Mutations in a nanobody against a Morganellaceae transposase IS66 central domain-containing protein

Target sequence: MAHARRKFTEAQKVQPGKKAGRAEQGLTFIARLYAIEREAQPFSPDERRRLRQEKATPILKDFYDWLTEASRTVLPKSAIGTAITYALNQWLKLCLSGRRSYQY

Starting nanobody, numbered sequentially along the chain: QVQLVESGGGLVQAGGSLRLSCAASGFTVSTDSMYWYRQAPGKEREWVAAIFASTGITEYADSVKGRFTISRDNAKNTVYLQMNSLKPEDTAVYYCYVPRDGSYWGQGTQVTVSA

Predicted starting complex, target first:
């Protein structure tokens, strides 16, 4: 997730305006996920899994929807397009690790 | 068999308000994230607003934030765009969009804002 955040931050800096608004949307999803991880930090491993399943899974589902939608409307070679493509390519790795904690 | 039908467009003076409707069929609006886009003459189609299915969070383009509100009515299977404090630069064809199993667009509704 840190590498994905960095790519969206770089996209925000390079293309201000409405294209930078797309980068800000991506950063907002990531910030919500980091807030859940911070909330989970004092809990036991089992309680962290339950918190992630309850709070992070809906955000992850909506983030994937956003990535899919945005990928269809931005130029793939642009800074924002690269960030979206990176996040989609890494999605199964990040989601499978977290989904095992959140899912049966 | 997914269909989206926009309505509620028209001519309005700057500072005025309109509410756009997007009637959906072939799916339930509460199960899919739904989007409004717009296209001004000679410009690319641009994202305007989203309502996300799992969290219910809404997001807006910076150019419309604070003026436009996306909402849904599950009983009517309809998504709305309430547009307040309209400006001439809001003049565009407005499209409803859902990305499920593909890209599904409505036919669009014209919004014209006069100075």
């Amino acid at each position: 997730m840190a590498h994905a955040r960095r790519k969206f931050t770089e996209a925000q800096k390079v293309q201000p305006g409405k294209k930078a608004g797309r980068a800000e949307q991506g950063l907002t999803f990531i910030a919500r996920l980091y807030a859940i991880e911070r909330e989970a930090q004092p809990f036991s491993p089992d309680e962290r899994r339950r918190l992630r399943q309850e709070k992070a899974t809906p955000i992850l589902k909506d983030f994937y929807d956003w990535l899919t939608e945005a990928s269809r409307t931005v130029l793939p070679k642009s800074a924002i397009g690269t960030a979206i493509t990176y996040a989609l390519n890494q999605w199964l790795k990040l989601c499978l690790s977290g989904r095992r904690s959140y899912q049966y | 068999q997914v269909q989206l039908v926009e309505s509620g467009g028209g001519l309005v003076q700057a500072g005025g308000s309109l509410r756009l409707s997007c009637a959906a069929s072939g799916f339930t609006v509460s199960t899919d994230s739904m989007y409004w886009y717009r296209q001004a003459p000679g410009k690319e189609r641009e994202w305007v607003a989203a309502i996300f299915a799992s969290t219910g969070i809404t997001e807006y383009a910076d150019s419309v934030k604070g003026r436009f509100t996306i909402s849904r009515d599950n009983a009517k299977n309809t998504v709305y765009l309430q547009m307040n404090s309209l400006k001439p630069e809001d003049t565009a064809v407005y499209y409803c969009y859902v990305p499920r199993d593909g890209s599904y667009w409505g036919q669009g509704t014209q919004v014209t804002v006069s100075a």

All complexes here were modeled, and all binding outcomes were predicted from them rather than measured.

1. For the binder carrying p.Ser54Phe and p.Glu59Ser, predicted association was disfavored relative to the starting design. In CDR2, Ser54 had hydrogen-bonded to target Asp62, and Glu59 had formed a salt bridge with target Arg32. Neither side-chain interaction could survive these mutations, but the mutant could not be placed reliably enough to show what replaced them.

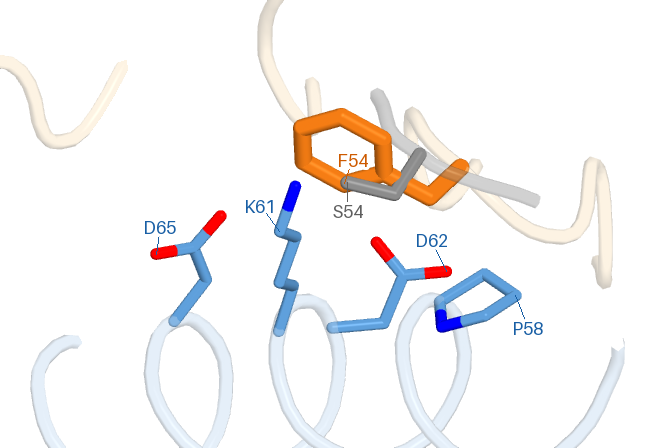
The p.Ser54Phe site, with the old side chain gray, the new one orange, and target Pro58, Lys61, Asp62 and Asp65 blue. Each close-up shows one of several predicted models, with close polar atoms joined by dashes; only those that persist from model to model count as bonds in the text.

2. The p.Ala53Met, p.Gly56Asn and p.Gly102Ser mutant was predicted to bind far less tightly than the starting design. Ala53 and Gly56 of CDR2 had grazed target Asp62, while the Gly102 backbone in CDR3 bonded to target Arg72. Larger residues may have crowded these loops, although no dependable pose emerged.

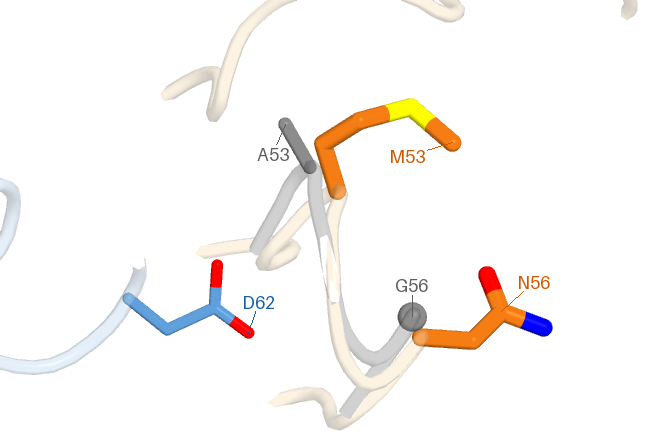
Mutations p.Ala53Met and p.Gly56Asn beside target Asp62.

3. Once p.Ser54Tyr and p.Thr55Ser were introduced, the modeled interaction strengthened, making this the best design so far. Tyr54 gave up serine's side-chain bond to target Asp62 but kept the backbone bond and lay against Pro58, Lys61 and Asp62, plausibly covering more of that helix. Ser55 preserved threonine's hydrogen bonding to Asp62. The binder also shifted: its framework Glu44 paired with target Lys19, and its Tyr37 traded target Arg22 for Gln25.

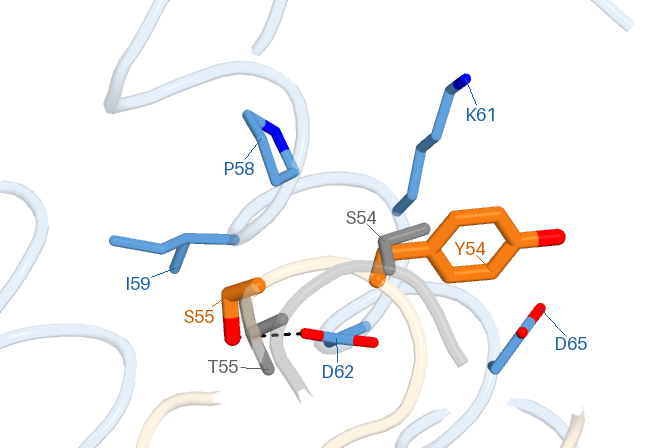
Mutations p.Ser54Tyr and p.Thr55Ser with target Pro58, Ile59, Lys61, Asp62 and Asp65.

4. The predicted effect of p.Phe52Leu and p.Ser55Ile on binding was strongly detrimental. Binder Phe52 had rested on target Phe29 and Asp62, and Ser55 had bonded to the latter. The mutant's placement was uncertain, but losing both an aromatic ring and a hydroxyl suited to the carboxylate could explain the drop.

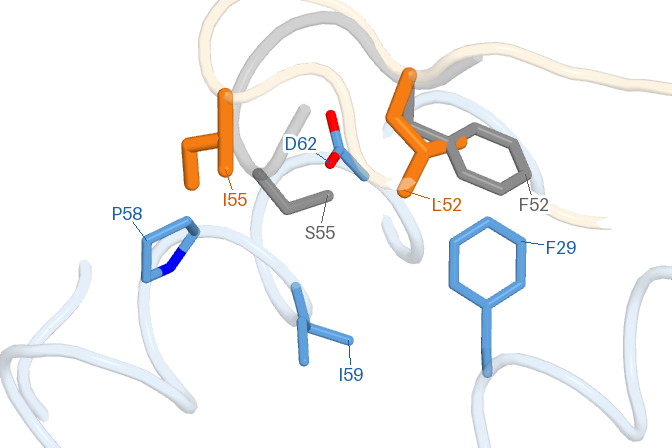
Mutations p.Phe52Leu and p.Ser55Ile overlaid on the earlier pose, near target Phe29, Pro58, Ile59 and Asp62.

5. With p.Tyr54Gln and p.Glu59Asn, computed association deteriorated sharply. Gln54 kept tyrosine's partners, though with less surface to offer, while Asn59 left target Thr28 and Arg32 for Gln25. The binder moved, regaining contacts with target Asp65 and Glu69 but breaking its salt bridge to Lys19.

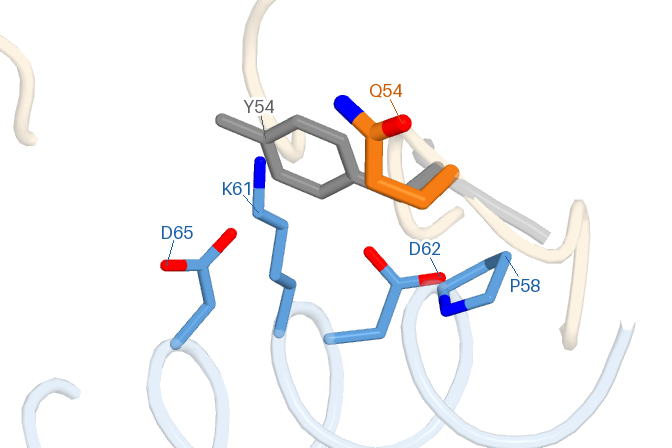
Mutation p.Tyr54Gln facing target Pro58, Lys61, Asp62 and Asp65.

6. For the CDR3 mutant carrying p.Tyr97Lys and p.Ser103Thr, predicted association was disfavored relative to the best design so far. Lys97 replaced a hydrogen bond to target Glu69 with a salt bridge, and Thr103 bonded to target Arg72. However, the lysine also approached that positively charged arginine, and framework contacts with target Lys19 disappeared, perhaps outweighing the gains.

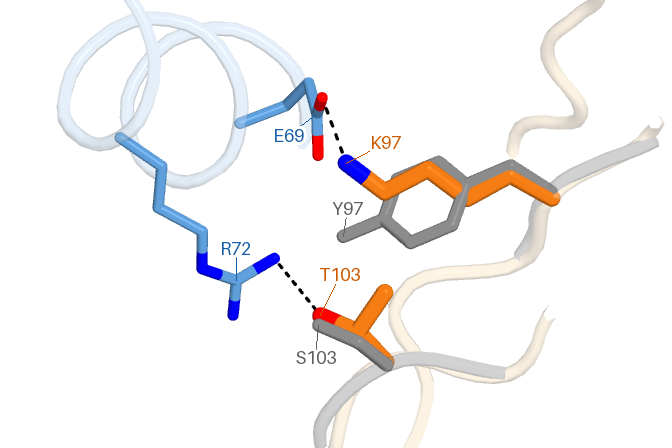
Mutations p.Tyr97Lys and p.Ser103Thr near target Glu69 and Arg72, with the old binder overlaid on the new pose.

7. The p.Tyr54Trp and p.Thr58Gly mutant was expected to bind much less tightly, and its position was unresolved. Binder Tyr54 had covered the helix around target Lys61, and the Thr58 backbone had bonded to target Arg32. The indole may have fitted poorly, or glycine may have loosened CDR2.

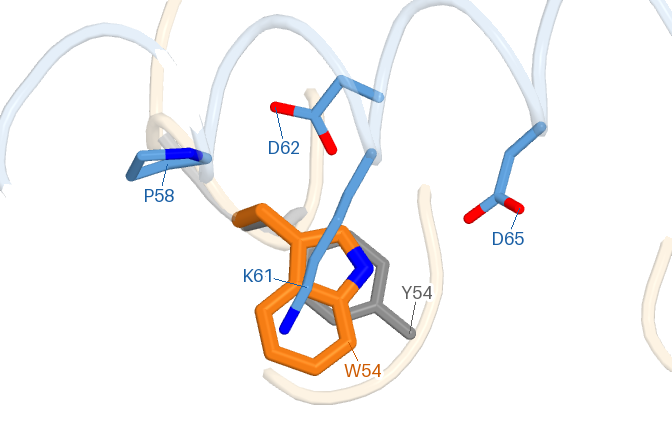
Mutation p.Tyr54Trp alongside target Pro58, Lys61, Asp62 and Asp65.

8. Once p.Phe52Trp and p.Ser103Glu were introduced, the predicted interaction strengthened, and both were carried forward. Trp52 retained target Phe29 and Asp62 and also reached Trp66, suggesting that the larger ring suited this aromatic patch. Glu103 settled against target Thr73, which serine had only brushed. Framework contacts with target Lys19 were lost, so they were apparently dispensable.

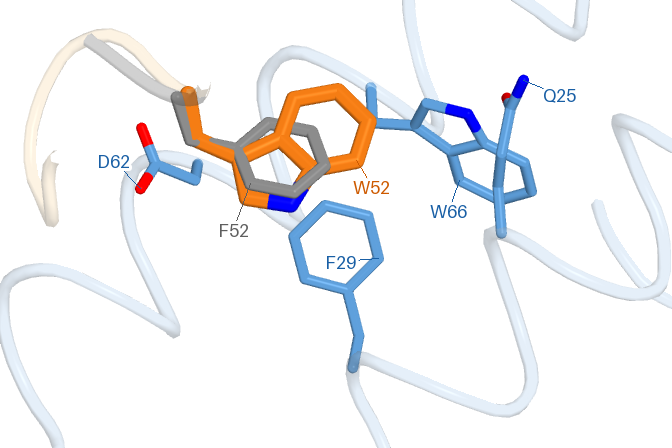
Mutation p.Phe52Trp among target Gln25, Phe29, Asp62 and Trp66.

9. The computed effect of p.Ser33Met and p.Arg100Asp was severely detrimental, leaving no trustworthy pose. Ser33 in CDR1 had only skimmed target Asp62, as Arg100 in CDR3 had target Arg72. Such slight contacts did not explain the loss.

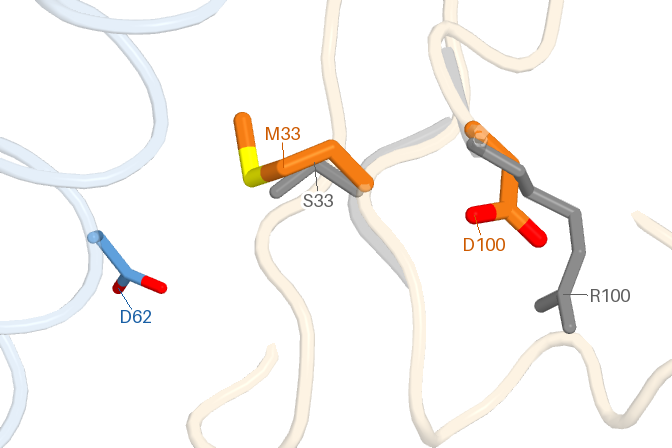
Mutations p.Ser33Met and p.Arg100Asp superposed on the earlier pose, with target Asp62.

10. With p.Tyr54Trp and p.Ile57Glu, predicted association deteriorated greatly. Binder Ile57 had leaned on target Arg32 and Ile59. Glutamate might have paired with the arginine, but no reliable model supported that. Tryptophan again displaced the tyrosine lying over target Pro58 and Lys61, though its own cost was never isolated.

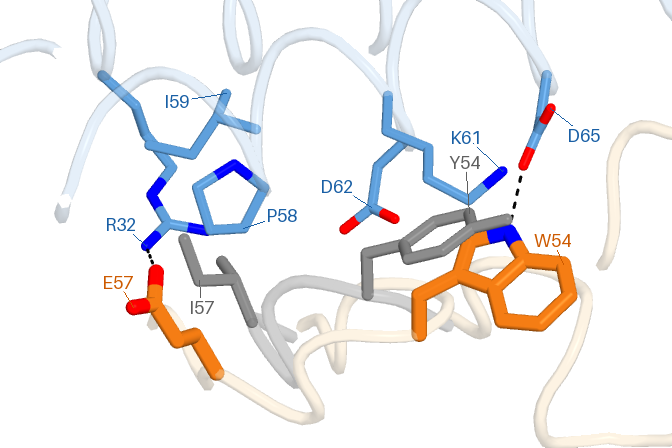
Mutations p.Tyr54Trp and p.Ile57Glu with target Arg32, Pro58, Ile59, Lys61, Asp62 and Asp65.

11. For the binder carrying p.Tyr35Ala and p.Thr58Trp, modeled association was heavily disfavored and the pose unclear. Tyr35 in CDR1 had made glancing contact with target Arg22, Gln25, Trp66 and Glu69, and Thr58 with target Arg32. These contacts explained little, although the tyrosine may have filled space that alanine could not.

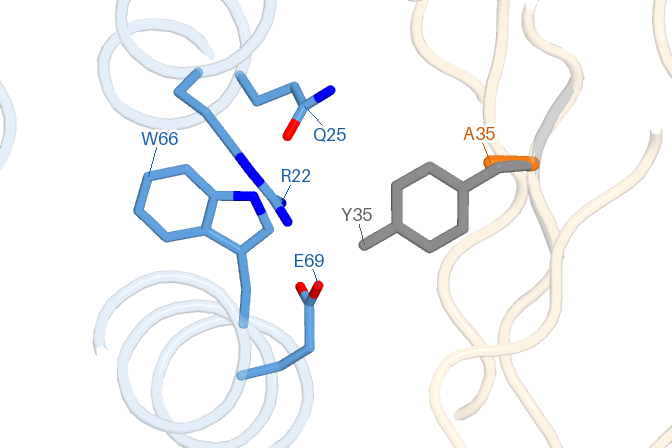
Mutation p.Tyr35Ala overlaid on the earlier pose, with target Arg22, Gln25, Trp66 and Glu69.

12. The p.Trp52Asn and p.Tyr97Asn mutant was predicted to bind far more weakly and had no well-defined placement. The short amides probably could neither cover target Phe29 and Trp66, as Trp52 had, nor reach target Glu69, as Tyr97 had.

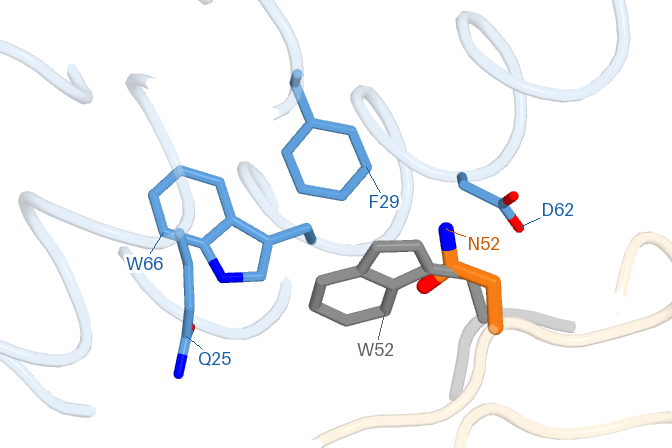
Mutation p.Trp52Asn superposed on the earlier pose, with target Gln25, Phe29, Asp62 and Trp66.

13. Once p.Asp32Asn, p.Ile57Ser and p.Glu59Gln were introduced, the computed interaction strengthened, giving a new best design so far. Gln59 stayed against target Thr28 but surrendered the salt bridge to Arg32. That arginine instead hydrogen-bonded to binder Ser57, where isoleucine had offered only nonpolar contact, and to the binder's Thr58 backbone, which may have compensated. Binder position 32 had no persistent target contact before or after.

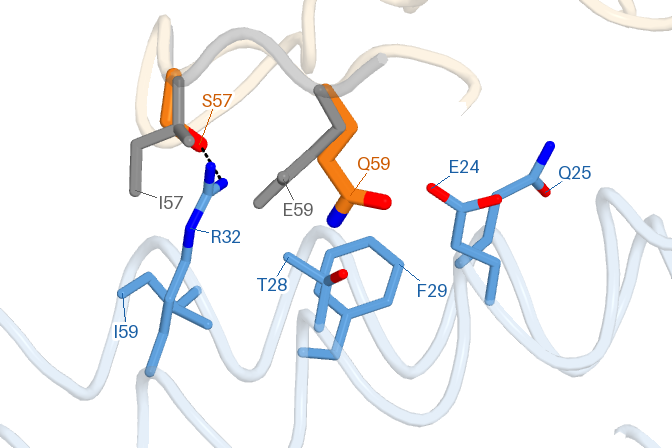
Mutations p.Ile57Ser and p.Glu59Gln with target Glu24, Gln25, Thr28, Phe29, Arg32 and Ile59.

14. The predicted effect of p.Trp52Leu, p.Gln59Pro and p.Tyr97Leu was strongly detrimental. The leucines removed the ring against target Phe29 and Trp66 and the hydroxyl bonded to target Glu69. Proline may also have distorted the backbone facing target Thr28, but the model was too uncertain to tell.

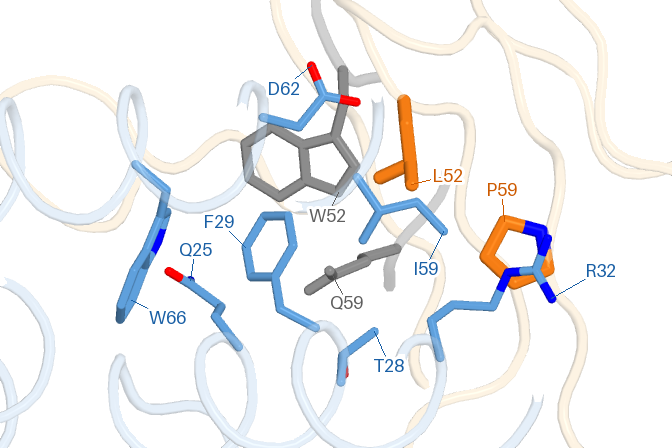
Mutations p.Trp52Leu and p.Gln59Pro near target Thr28, Phe29, Arg32, Asp62 and Trp66.

15. With p.Tyr35Gln and p.Tyr54Ile, modeled association deteriorated. Gln35 turned a light contact with target Gln25 into a hydrogen bond, and Ile54 kept tyrosine's partners. The binder's Ala53 backbone, however, lost its bond to target Asp62, possibly because its branched neighbor altered the loop.

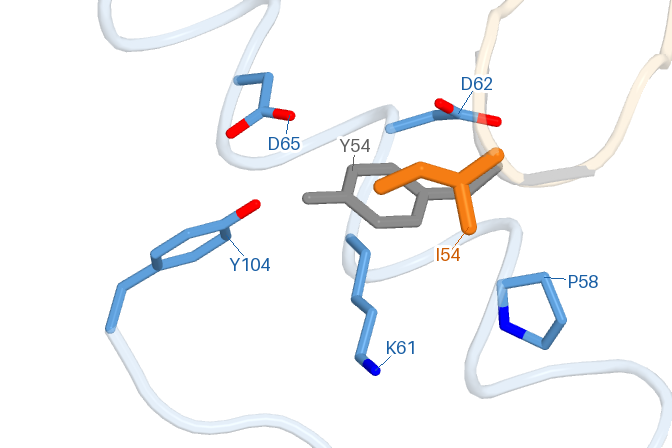
Mutation p.Tyr54Ile with target Pro58, Lys61, Asp62, Asp65 and Tyr104.

16. For the binder carrying p.Ala53Gly, p.Tyr54His and p.Gln59Glu, predicted association was disfavored. Gly53 kept the backbone bond to target Asp62, while His54 added a hydrogen bond to target Asp65, and Glu59 to target Gln25 and Thr28. Perhaps offsetting these, binder Ser57 lost its bond to target Arg32, and binder Glu103 approached the like charge of target Glu69.

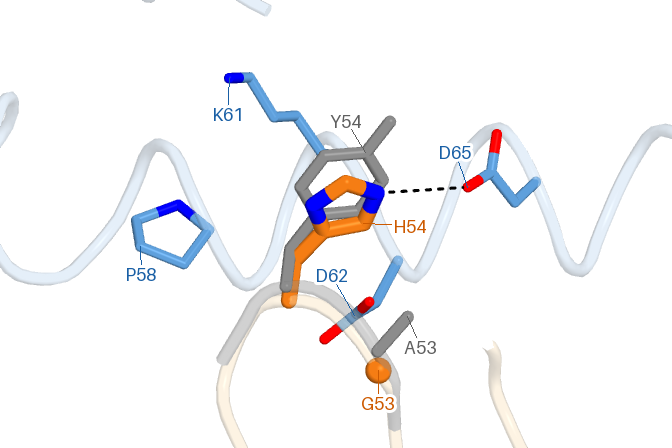
Mutations p.Ala53Gly and p.Tyr54His beside target Pro58, Lys61, Asp62 and Asp65.

17. The p.Tyr54Arg, p.Ser55Lys and p.Tyr97Phe mutant was predicted to bind far less tightly, with no credible pose. Positive charges might have been expected to suit target Asp62 and Asp65. Any such benefit was presumably outweighed by losing the Tyr54 ring and the hydroxyls that had engaged target Asp62 and Glu69.

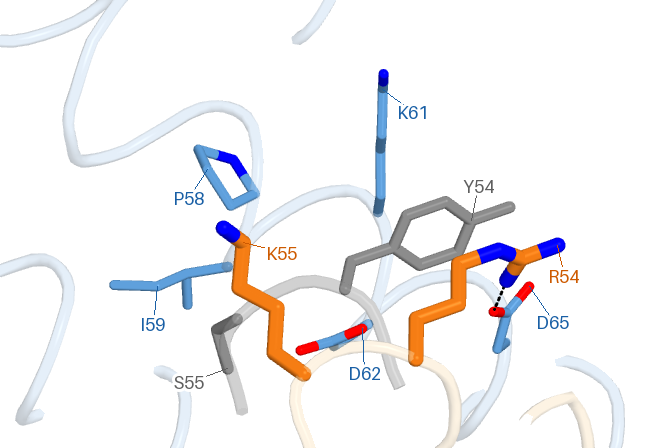
Mutations p.Tyr54Arg and p.Ser55Lys facing target Pro58, Ile59, Lys61, Asp62 and Asp65.

The best design overall was mutant 13, combining p.Asp32Asn, p.Phe52Trp, p.Ser54Tyr, p.Thr55Ser, p.Ile57Ser, p.Glu59Gln and p.Ser103Glu. Its interface was confidently modeled, and its predicted binding was far better than that of the start.

Final sequence: QVQLVESGGGLVQAGGSLRLSCAASGFTVSTNSMYWYRQAPGKEREWVAAIWAYSGSTQYADSVKGRFTISRDNAKNTVYLQMNSLKPEDTAVYYCYVPRDGEYWGQGTQVTVSA

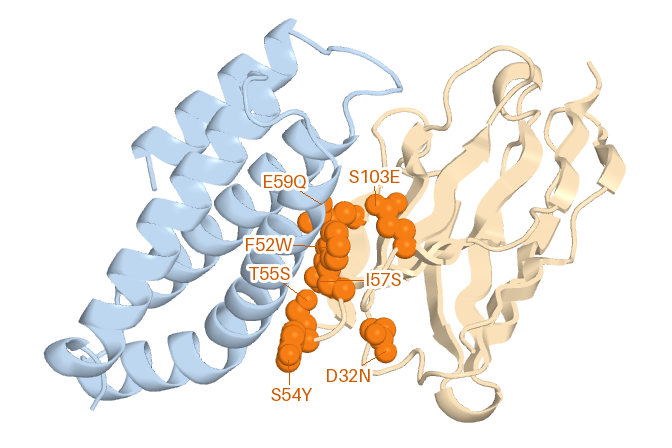
The whole final complex, with the target pale blue, the binder pale orange and side chains that differ from the start as orange spheres.

The predictions favored an interface carried largely by CDR2, although no mutation was tested alone. The preferred binder set Trp52 against target Phe29 and Trp66, and Tyr54 over target Pro58 and Lys61. It held target Asp62 with the backbone of residues 53 to 55 and a small hydroxyl side chain at 55. Neutral, polar Ser57 and Gln59 suited target Arg32 and Thr28. Beyond CDR2, Tyr97 bonded to target Glu69, framework Trp47 covered target Gly21, Glu24 and Gln25, and framework Lys65 formed a salt bridge with that glutamate.

The predictions disfavored combinations that removed the ring at binder position 52, replaced Tyr35, Tyr54 or Tyr97, or put a larger side chain without a hydroxyl at 55. Added hydrogen bonds or salt bridges did not ensure better predicted binding, particularly when existing contacts were lost or like charges came together.